The target was a Bola-like protein from Agaricomycetidae.

Target sequence: MPATSEELEKVIRNSFRVSHLEIEDQSSGCGTSYAIVLVSEDFEGKLSLARHRMVNEALKEQISQMHAFSQVSLFRRLLLIG

Starting binder sequence: DEAIEKDYLQDFKELLSVSLKFKGNPKKILSFVLAFKNMLKQRLKKSPSPLKEEIIAEIDRLYEQYLEKVKKQ

A model of the two together, with the target as the first chain:
């Protein structure tokens, strides 16, 4: 069974220090396609590919049940307004 | 330094692409995109890179294109 948005958020918050998180189910509630915007202090000093790899590893089981997964993973020092 | 600036532009492009997939409450994601854009521009203005003005201009261009796409949703 594909993860719900709530389950996905739970895994993300358990894996990262979350400063900002947006999750969108792109599959009309089926849970097979998600987009996320994630801001975390854990991404500090890492280039984009390294940050994507961290997210993909943390969410490996959930992503394996998806048809599509889109992410942008940003570090906190780029975001002083949130 | 040059690699960091290309990474900033890549991050902004990815943010815009992912943000277009958010169809629920556009006010929240639009506010975040604007804040991120302004913060990137501030950091680029402090950069010693000779490319900073070109990158700032590209960020502004991409943001305007993004707003046009949002209006069509």
């Amino acid at each position: 069974m594909p993860a719900t948005s709530e389950e996905l958020e739970k895994v993300i918050r358990n894996s990262f220090r979350v400063s900002h998180l947006e999750i969108e189910d792109q599959s009309s509630g089926c849970g097979t396609s998600y987009a996320i915007v994630l801001v975390s202090e854990d991404f500090e000093g890492k280039l984009s590919l390294a940050r994507h790899r961290m997210v993909n590893e943390a969410l490996k089981e959930q992503i394996s049940q998806m048809h599509a997964f889109s992410q942008v993973s940003l570090f906190r020092r780029l975001l002083l307004i949130g | 330094d040059e690699a960091i600036e290309k990474d900033y532009l890549q991050d902004f492009k990815e943010l815009l692409s992912v943000s277009l997939k958010f169809k629920g409450n556009p006010k929240k994601i639009l506010s975040f995109v604007l804040a991120f854009k302004n913060m990137l521009k501030q950091r680029l203005k402090k950069s010693p890179s000779p490319l900073k003005e070109e990158i700032i201009a590209e960020i502004d261009r991409l943001y305007e294109q993004y707003l046009e796409k949002v209006k069509k949703q």

All structures and binding effects described here were predicted by computation, and none was measured.

## Design 1: F22M, K23E, M39L

Swapping in F22M, K23E and M39L was predicted to leave a much weaker binder than the starting design, which remained the incumbent. In the binder's loop, Phe22 had lain across the target's strand residues Glu22, Ile23, Glu24, Ala35, Ile36 and Val37. Methionine gained a backbone hydrogen bond to Glu24 but lost Ile23, Ile36 and Val37. The binder's Glu23 kept its backbone bond, and its Leu39, in helix 2, traded the target's Leu79 for Ile81. Losing the broad ring was the likeliest cause, though the mutations were not separated.

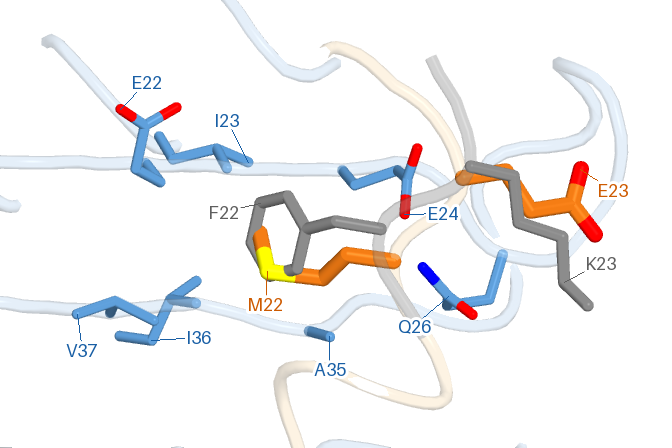
F22M and K23E near the target's Glu22, Glu24 and Val37, with old side chains gray, new ones orange and target residues blue. Here and below, any dashes link polar atoms that lie close in one sampled model; a bond that most other predictions lack is treated as absent in the text.

## Design 2: D11F, F32A, L40I

With D11F, F32A and L40I in the binder, predicted affinity fell sharply. No reliable bound arrangement emerged, so only the old contacts offered clues. Asp11, in binder helix 1, had formed a salt bridge with the target's Arg51, which phenylalanine cannot do. Phe32, in helix 2, had covered the target's His20, Val37, Val39, Leu74 and Leu79, far more than alanine could span. The binder's Leu40 had only grazed the target.

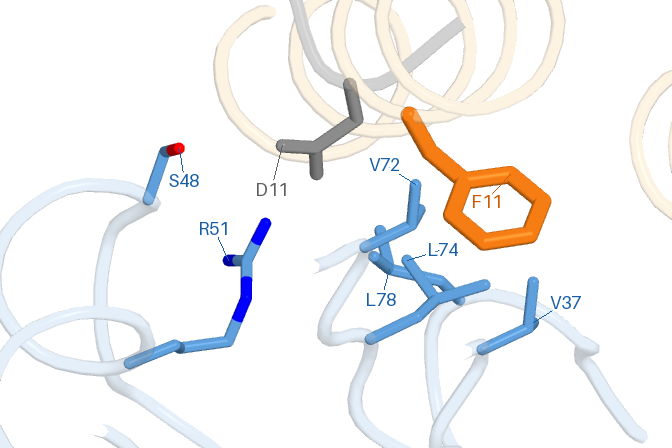
D11F with the target's Ser48, Arg51 and Leu74.

## Design 3: K21L, K23R, F32V

The sequence containing K21L, K23R and F32V was predicted to bind about as tightly as the incumbent and was not kept. At the end of binder helix 1, Leu21 lost lysine's hydrogen bond to the target's Ser70 but made a backbone bond to Gln26. The binder's Arg23 only brushed the target's Glu24, and Val32 reached just His20. New contacts from the binder's Leu15 to the target's Leu74, and from its Phe36 and Met39 to Phe75, may have compensated.

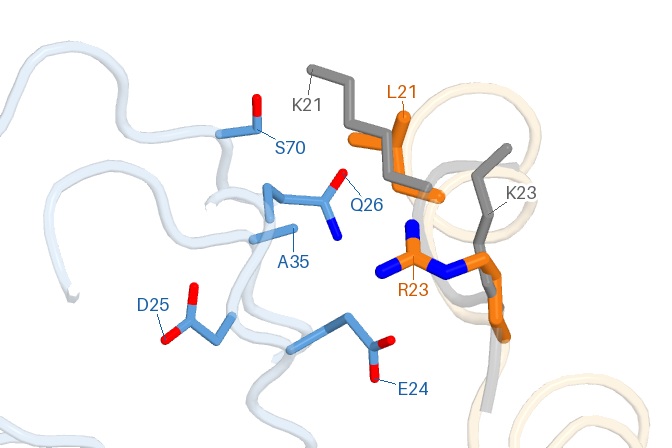
K21L and K23R with the target's Glu24, Gln26 and Ser70.

## Design 4: E14A, F22Y, F32Y

With E14A, F22Y and F32Y in place, predicted binding fell steeply, and the complex could not be modelled reliably. Alanine removed the binder side chain that had hydrogen-bonded to the target's His52. Each tyrosine added a hydroxyl to a ring that had rested on largely nonpolar surface. Burying an unpaired hydroxyl is costly, but no single mutation could be blamed.

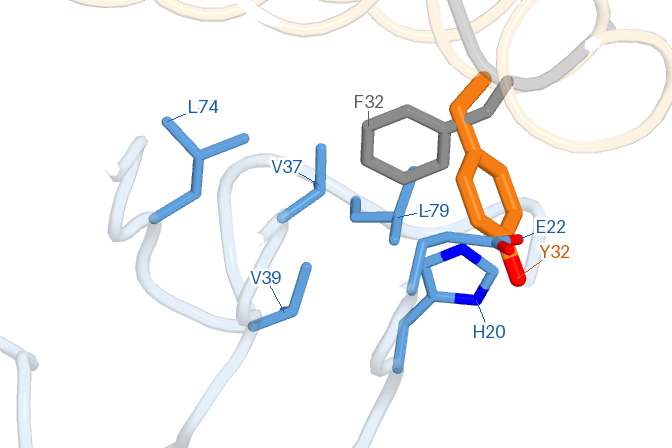
F32Y laid onto the earlier design's pose, with the target's His20, Val37, Val39 and Leu74.

## Design 5: G24K

Swapping in G24K gave a stronger predicted binder, which became the incumbent. Glycine in the binder's loop had hardly reached the target's Glu24, whereas lysine rested against it and made a backbone hydrogen bond. The binder's Gln42 also met the target's Ile81. This lone mutation probably helped by fastening the loop to the strand, and its positive charge suited the acidic surroundings.

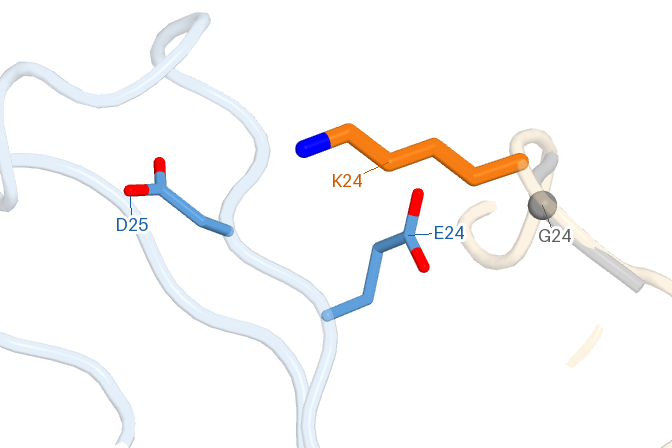
G24K with the target's Glu24 and Asp25.

## Design 6: D11T, F36Y

When D11T and F36Y went in, predicted affinity rose, and both were carried forward. The binder's Thr11 replaced the salt bridge to the target's Arg51 with a hydrogen bond. In helix 2, Tyr36 stayed against the target's Leu74 and gave up Leu78 and Leu79, but hydrogen-bonded to the backbone of Phe75, giving this tyrosine a polar partner. The binder's Glu14 also gained a bond to the target's Ser48, and its Arg43 reached Phe75. Either mutation could have driven the gain.

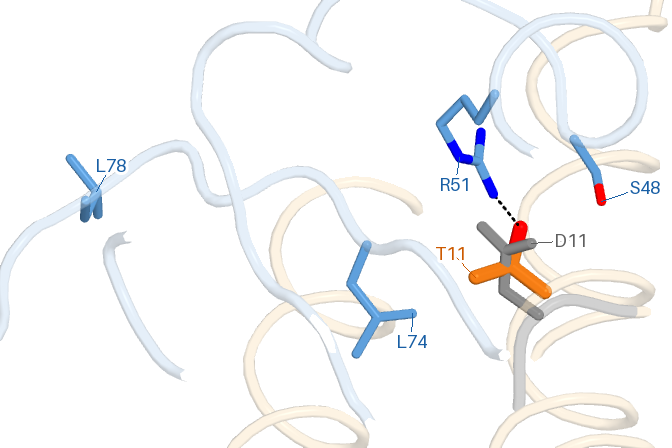
D11T with the target's Ser48, Arg51 and Leu74.

## Design 7: K28R

The sequence containing K28R bound with essentially unchanged predicted tightness, so the incumbent stayed. In binder helix 2, arginine lay against the target's Glu22 and formed a salt bridge with it, just as lysine had. Either positive side chain seemed to serve.

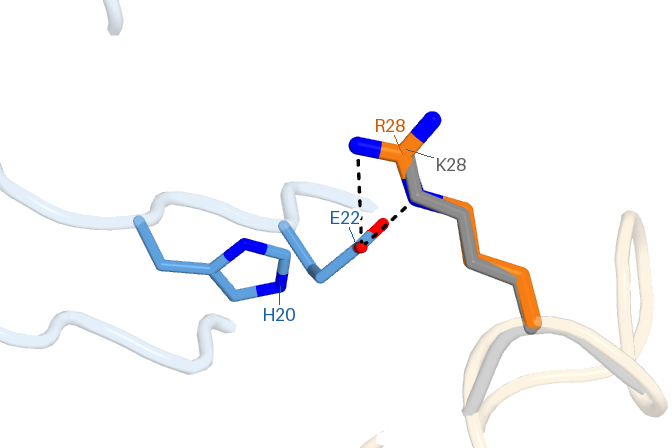
K28R with the target's His20 and Glu22.

## Design 8: K23N

With K23N in place, predicted binding stayed level, and the mutation was set aside. This binder loop residue held the target's Glu24 through a backbone hydrogen bond both before and after, which probably explained why the side chain mattered little.

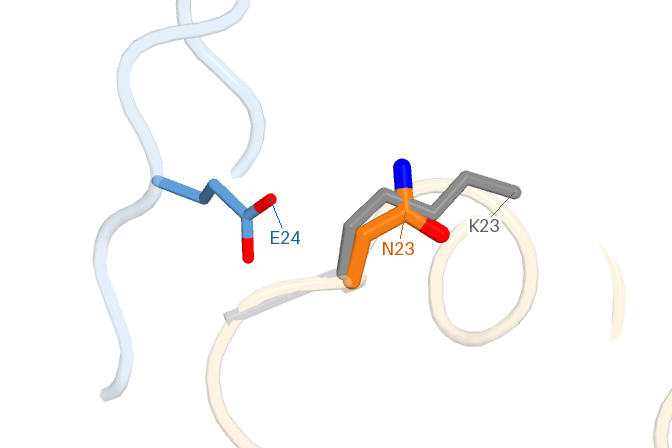
K23N with the target's Glu24.

## Design 9: A3E, E14K

Swapping in A3E and E14K left an about equally good predicted binder, and neither was kept. Early in binder helix 1, Glu3 reached the target's Leu47 more fully than alanine had. Lys14 lost the hydrogen bonds to the target's Ser48 and His52 but still rested on Val72. Those bonds were either worth little or offset by gains, including the binder's Asp7 meeting Ser48.

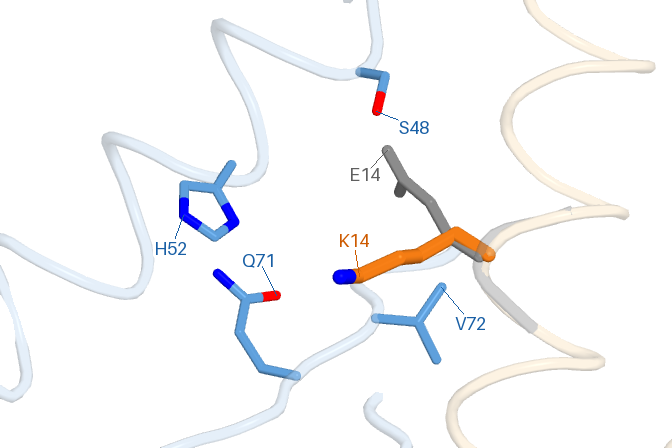
E14K with the target's Ser48, His52 and Val72.

## Design 10: K24Y, I29V, Y36F

When K24Y, I29V and Y36F went in, predicted affinity fell, and the design was dropped. The binder's Tyr24 kept lysine's contacts with the target's Glu24 but lacked its charge. Val29, in helix 2, lost a faint contact with the target's Glu22. Phe36 still lay against the target's Leu74 and Phe75 but could not hydrogen-bond to the Phe75 backbone. The missing bond and charge were both plausible causes.

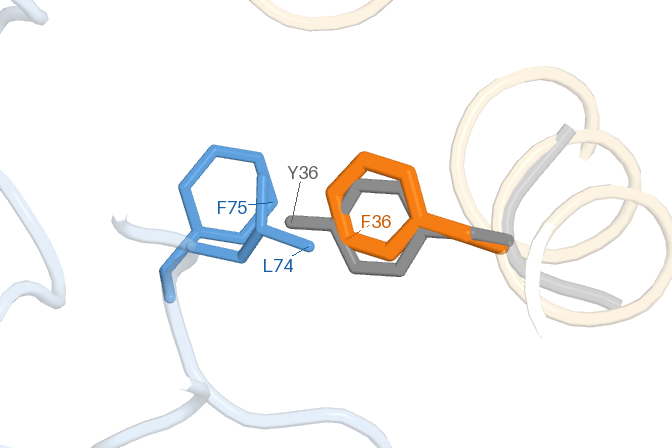
Y36F with the target's Leu74 and Phe75.

## Design 11: S19A, K28R

The sequence containing S19A and K28R was predicted to bind about as tightly as the incumbent, which stood. Position 19, in binder helix 1, made no lasting target contact as either serine or alanine. The binder's Arg28 preserved the salt bridge to the target's Glu22, so little had changed.

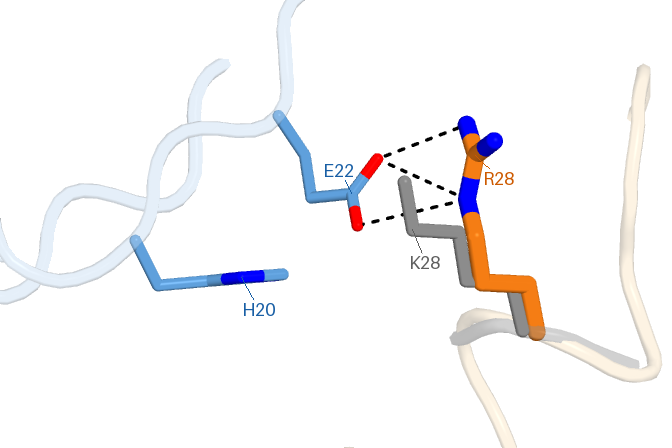
K28R beside the target's His20 and Glu22.

## Design 12: T11Q, F22V, K24L

With T11Q, F22V and K24L in place, predicted binding fell far below the incumbent's. The binder's Val22 reached only the target's Glu24, abandoning the rest of phenylalanine's patch, and Leu24 lost its backbone bond. Gln11 gave up the hydrogen bond to the target's Arg51 and bonded to the Arg76 backbone instead. The binder's Lys21 also left the target's Ala35 and Ser70, suggesting that the region around the loop had loosened.

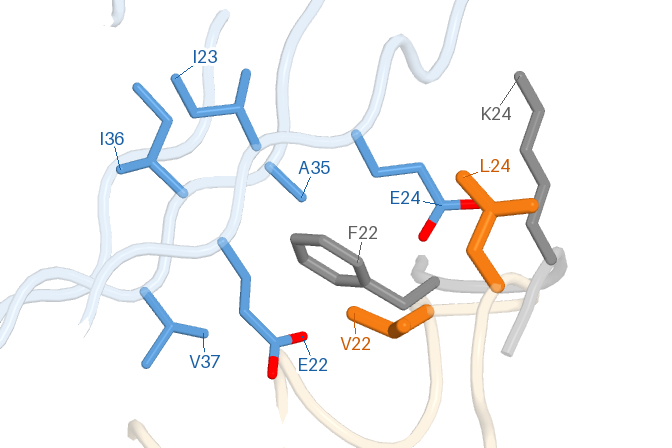
F22V and K24L with the target's Glu22, Glu24, Ala35 and Val37.

## Design 13: K28R, A35S, L51I

Swapping in K28R, A35S and L51I gave a stronger predicted binder and a new incumbent. The binder's Arg28 kept the salt bridge to the target's Glu22. Ser35, in helix 2, just grazed the target's Arg76, and Ile51, in helix 3, stayed away from the interface. K28R alone had been neutral, which pointed to the other mutations or the combination, but the contacts did not explain the gain.

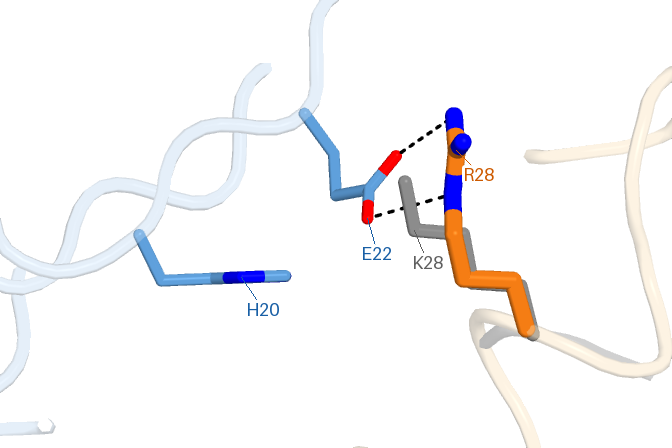
K28R with His20 and Glu22 of the target.

## Design 14: E14K, I29M

When E14K and I29M went in, predicted affinity held, and the incumbent stayed. The binder's Lys14 again gave up the bonds to the target's Ser48 and His52 while remaining on Val72. Met29 took over isoleucine's contact with the target's Glu22, and the binder's Arg28 no longer lay against that residue.

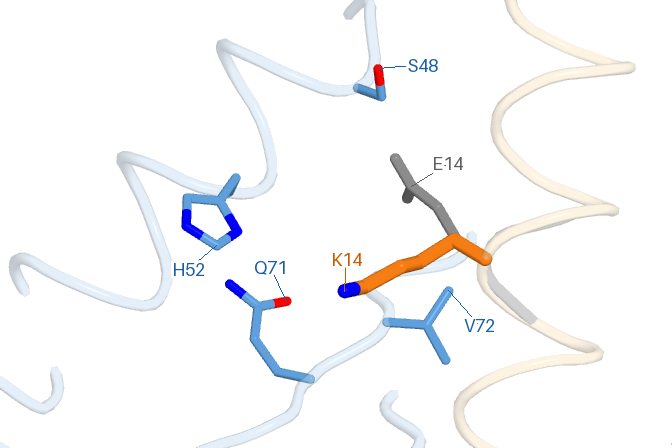
E14K beside the target's Ser48, His52 and Val72.

## Design 15: Y8L, E14K, N38E

The sequence containing Y8L, E14K and N38E bound with about the same predicted tightness and was not adopted. In binder helix 1, Leu8 only skimmed the target's Phe75, where tyrosine had rested, and Lys14 kept just Val72. Glu38, in helix 2, made no stable contact. The binder's Leu40 also lost the target's Phe75, and its Arg43 lost both Phe75 and Glu44. A new hydrogen bond from the binder's Asp7 to the target's Ser48 may have compensated.

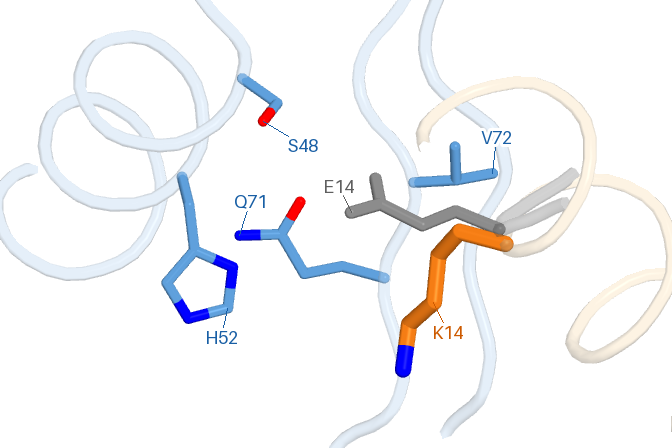
E14K with Ser48, His52 and Val72 of the target.

## Design 16: A3E

With A3E alone in place, predicted binding stayed level, so it was left out. The binder's longer Glu3 settled against the target's Leu47, but a leucine offers a carboxylate no partner, which may be why the contact added nothing.

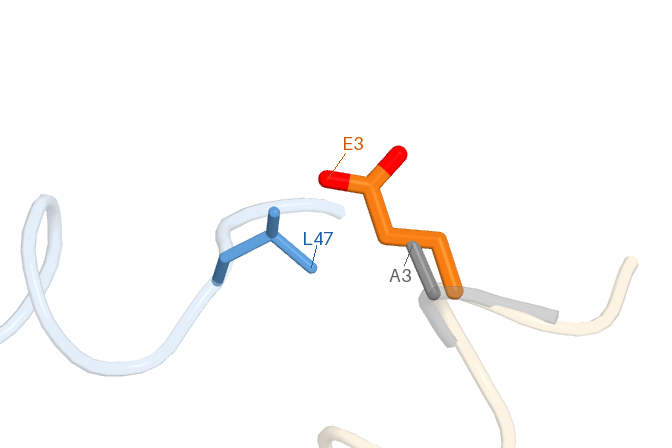
A3E with the target's Leu47.

## Design 17: I29M

Swapping in I29M left an about equally good predicted binder, and isoleucine was retained. Methionine extended beyond the target's Glu22 to Val37, but the binder's Leu15 lost Val37 and its Arg28 no longer leaned on Glu22. Contacts seemed to have been redistributed without net gain.

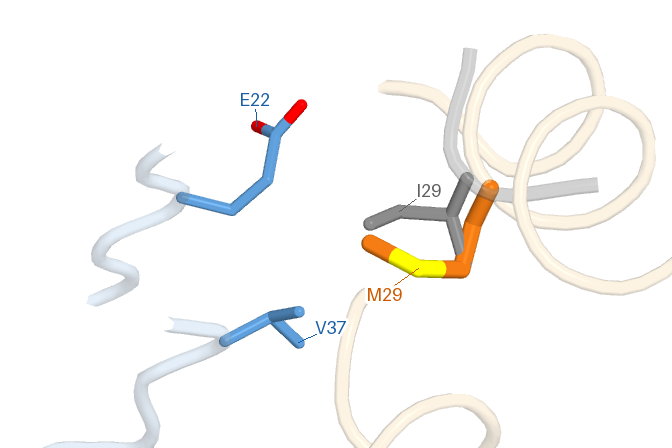
I29M with the target's Glu22 and Val37.

## Design 18: A3E, E14K

When A3E and E14K went into the current incumbent, predicted affinity held, and neither was kept. The binder's Glu3 met the target's Leu47, Lys14 retained only Val72, and Asp7 moved against Ser48. Since A3E alone had been neutral, reversing the charge at position 14 appeared to cost little.

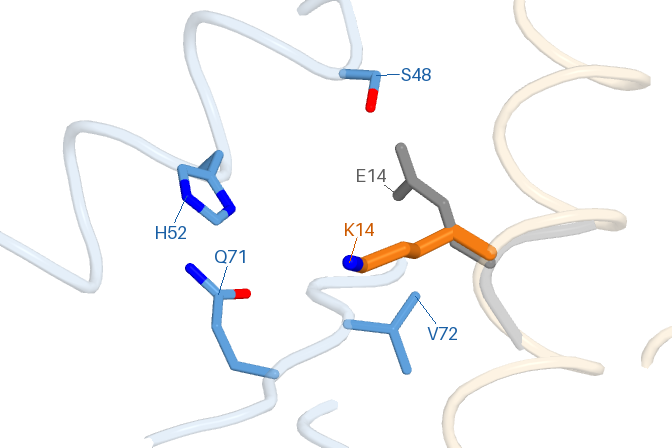
E14K near the target's Ser48, His52, Gln71 and Val72.

## The final design

Design 13 was the best overall, carrying D11T, G24K, K28R, A35S, F36Y and L51I. It was predicted to bind far better than the start, with a confidently modelled interface.

Final binder sequence: DEAIEKDYLQTFKELLSVSLKFKKNPKRILSFVLSYKNMLKQRLKKSPSPIKEEIIAEIDRLYEQYLEKVKKQ

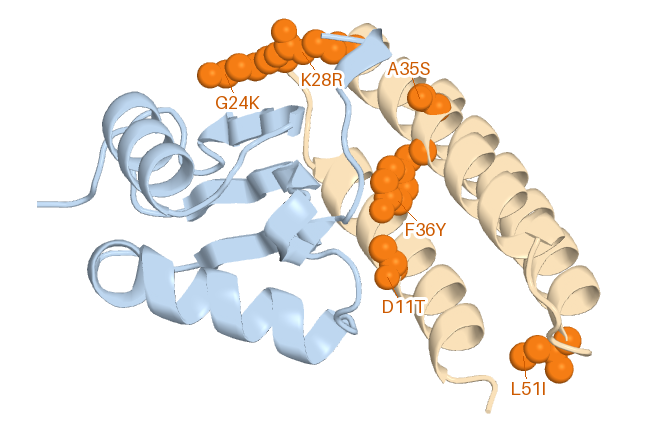
The final complex, with the target pale blue, the binder pale orange and side chains that differ from the start as orange spheres.

## What the target wanted

The predictions favored nonpolar cover over the target's strands: binder Phe22 across Ala35, Ile36 and Val37, with Leu15, Val18 and Phe32 over Val37, Val39, Val72 and Leu74. Every design replacing Phe22 fared far worse, although each carried other mutations. Position 32 accepted valine in one combination, while alanine and tyrosine appeared only in much poorer designs.

Around this core, the predictions favored backbone bonds from the binder's loop to the target's Glu24, lysine at binder position 24, and a positive side chain at 28 facing the target's Glu22. They also favored the pairing of a small polar Thr11, bonded to the target's Arg51, with Tyr36, bonded to the Phe75 backbone. Binder positions 3, 14, 23 and 29 tolerated some substitution. The changes to avoid, on these predictions, were replacing Phe22 and, less certainly, enlarging position 11 or giving up Lys24 or the Tyr36 hydroxyl.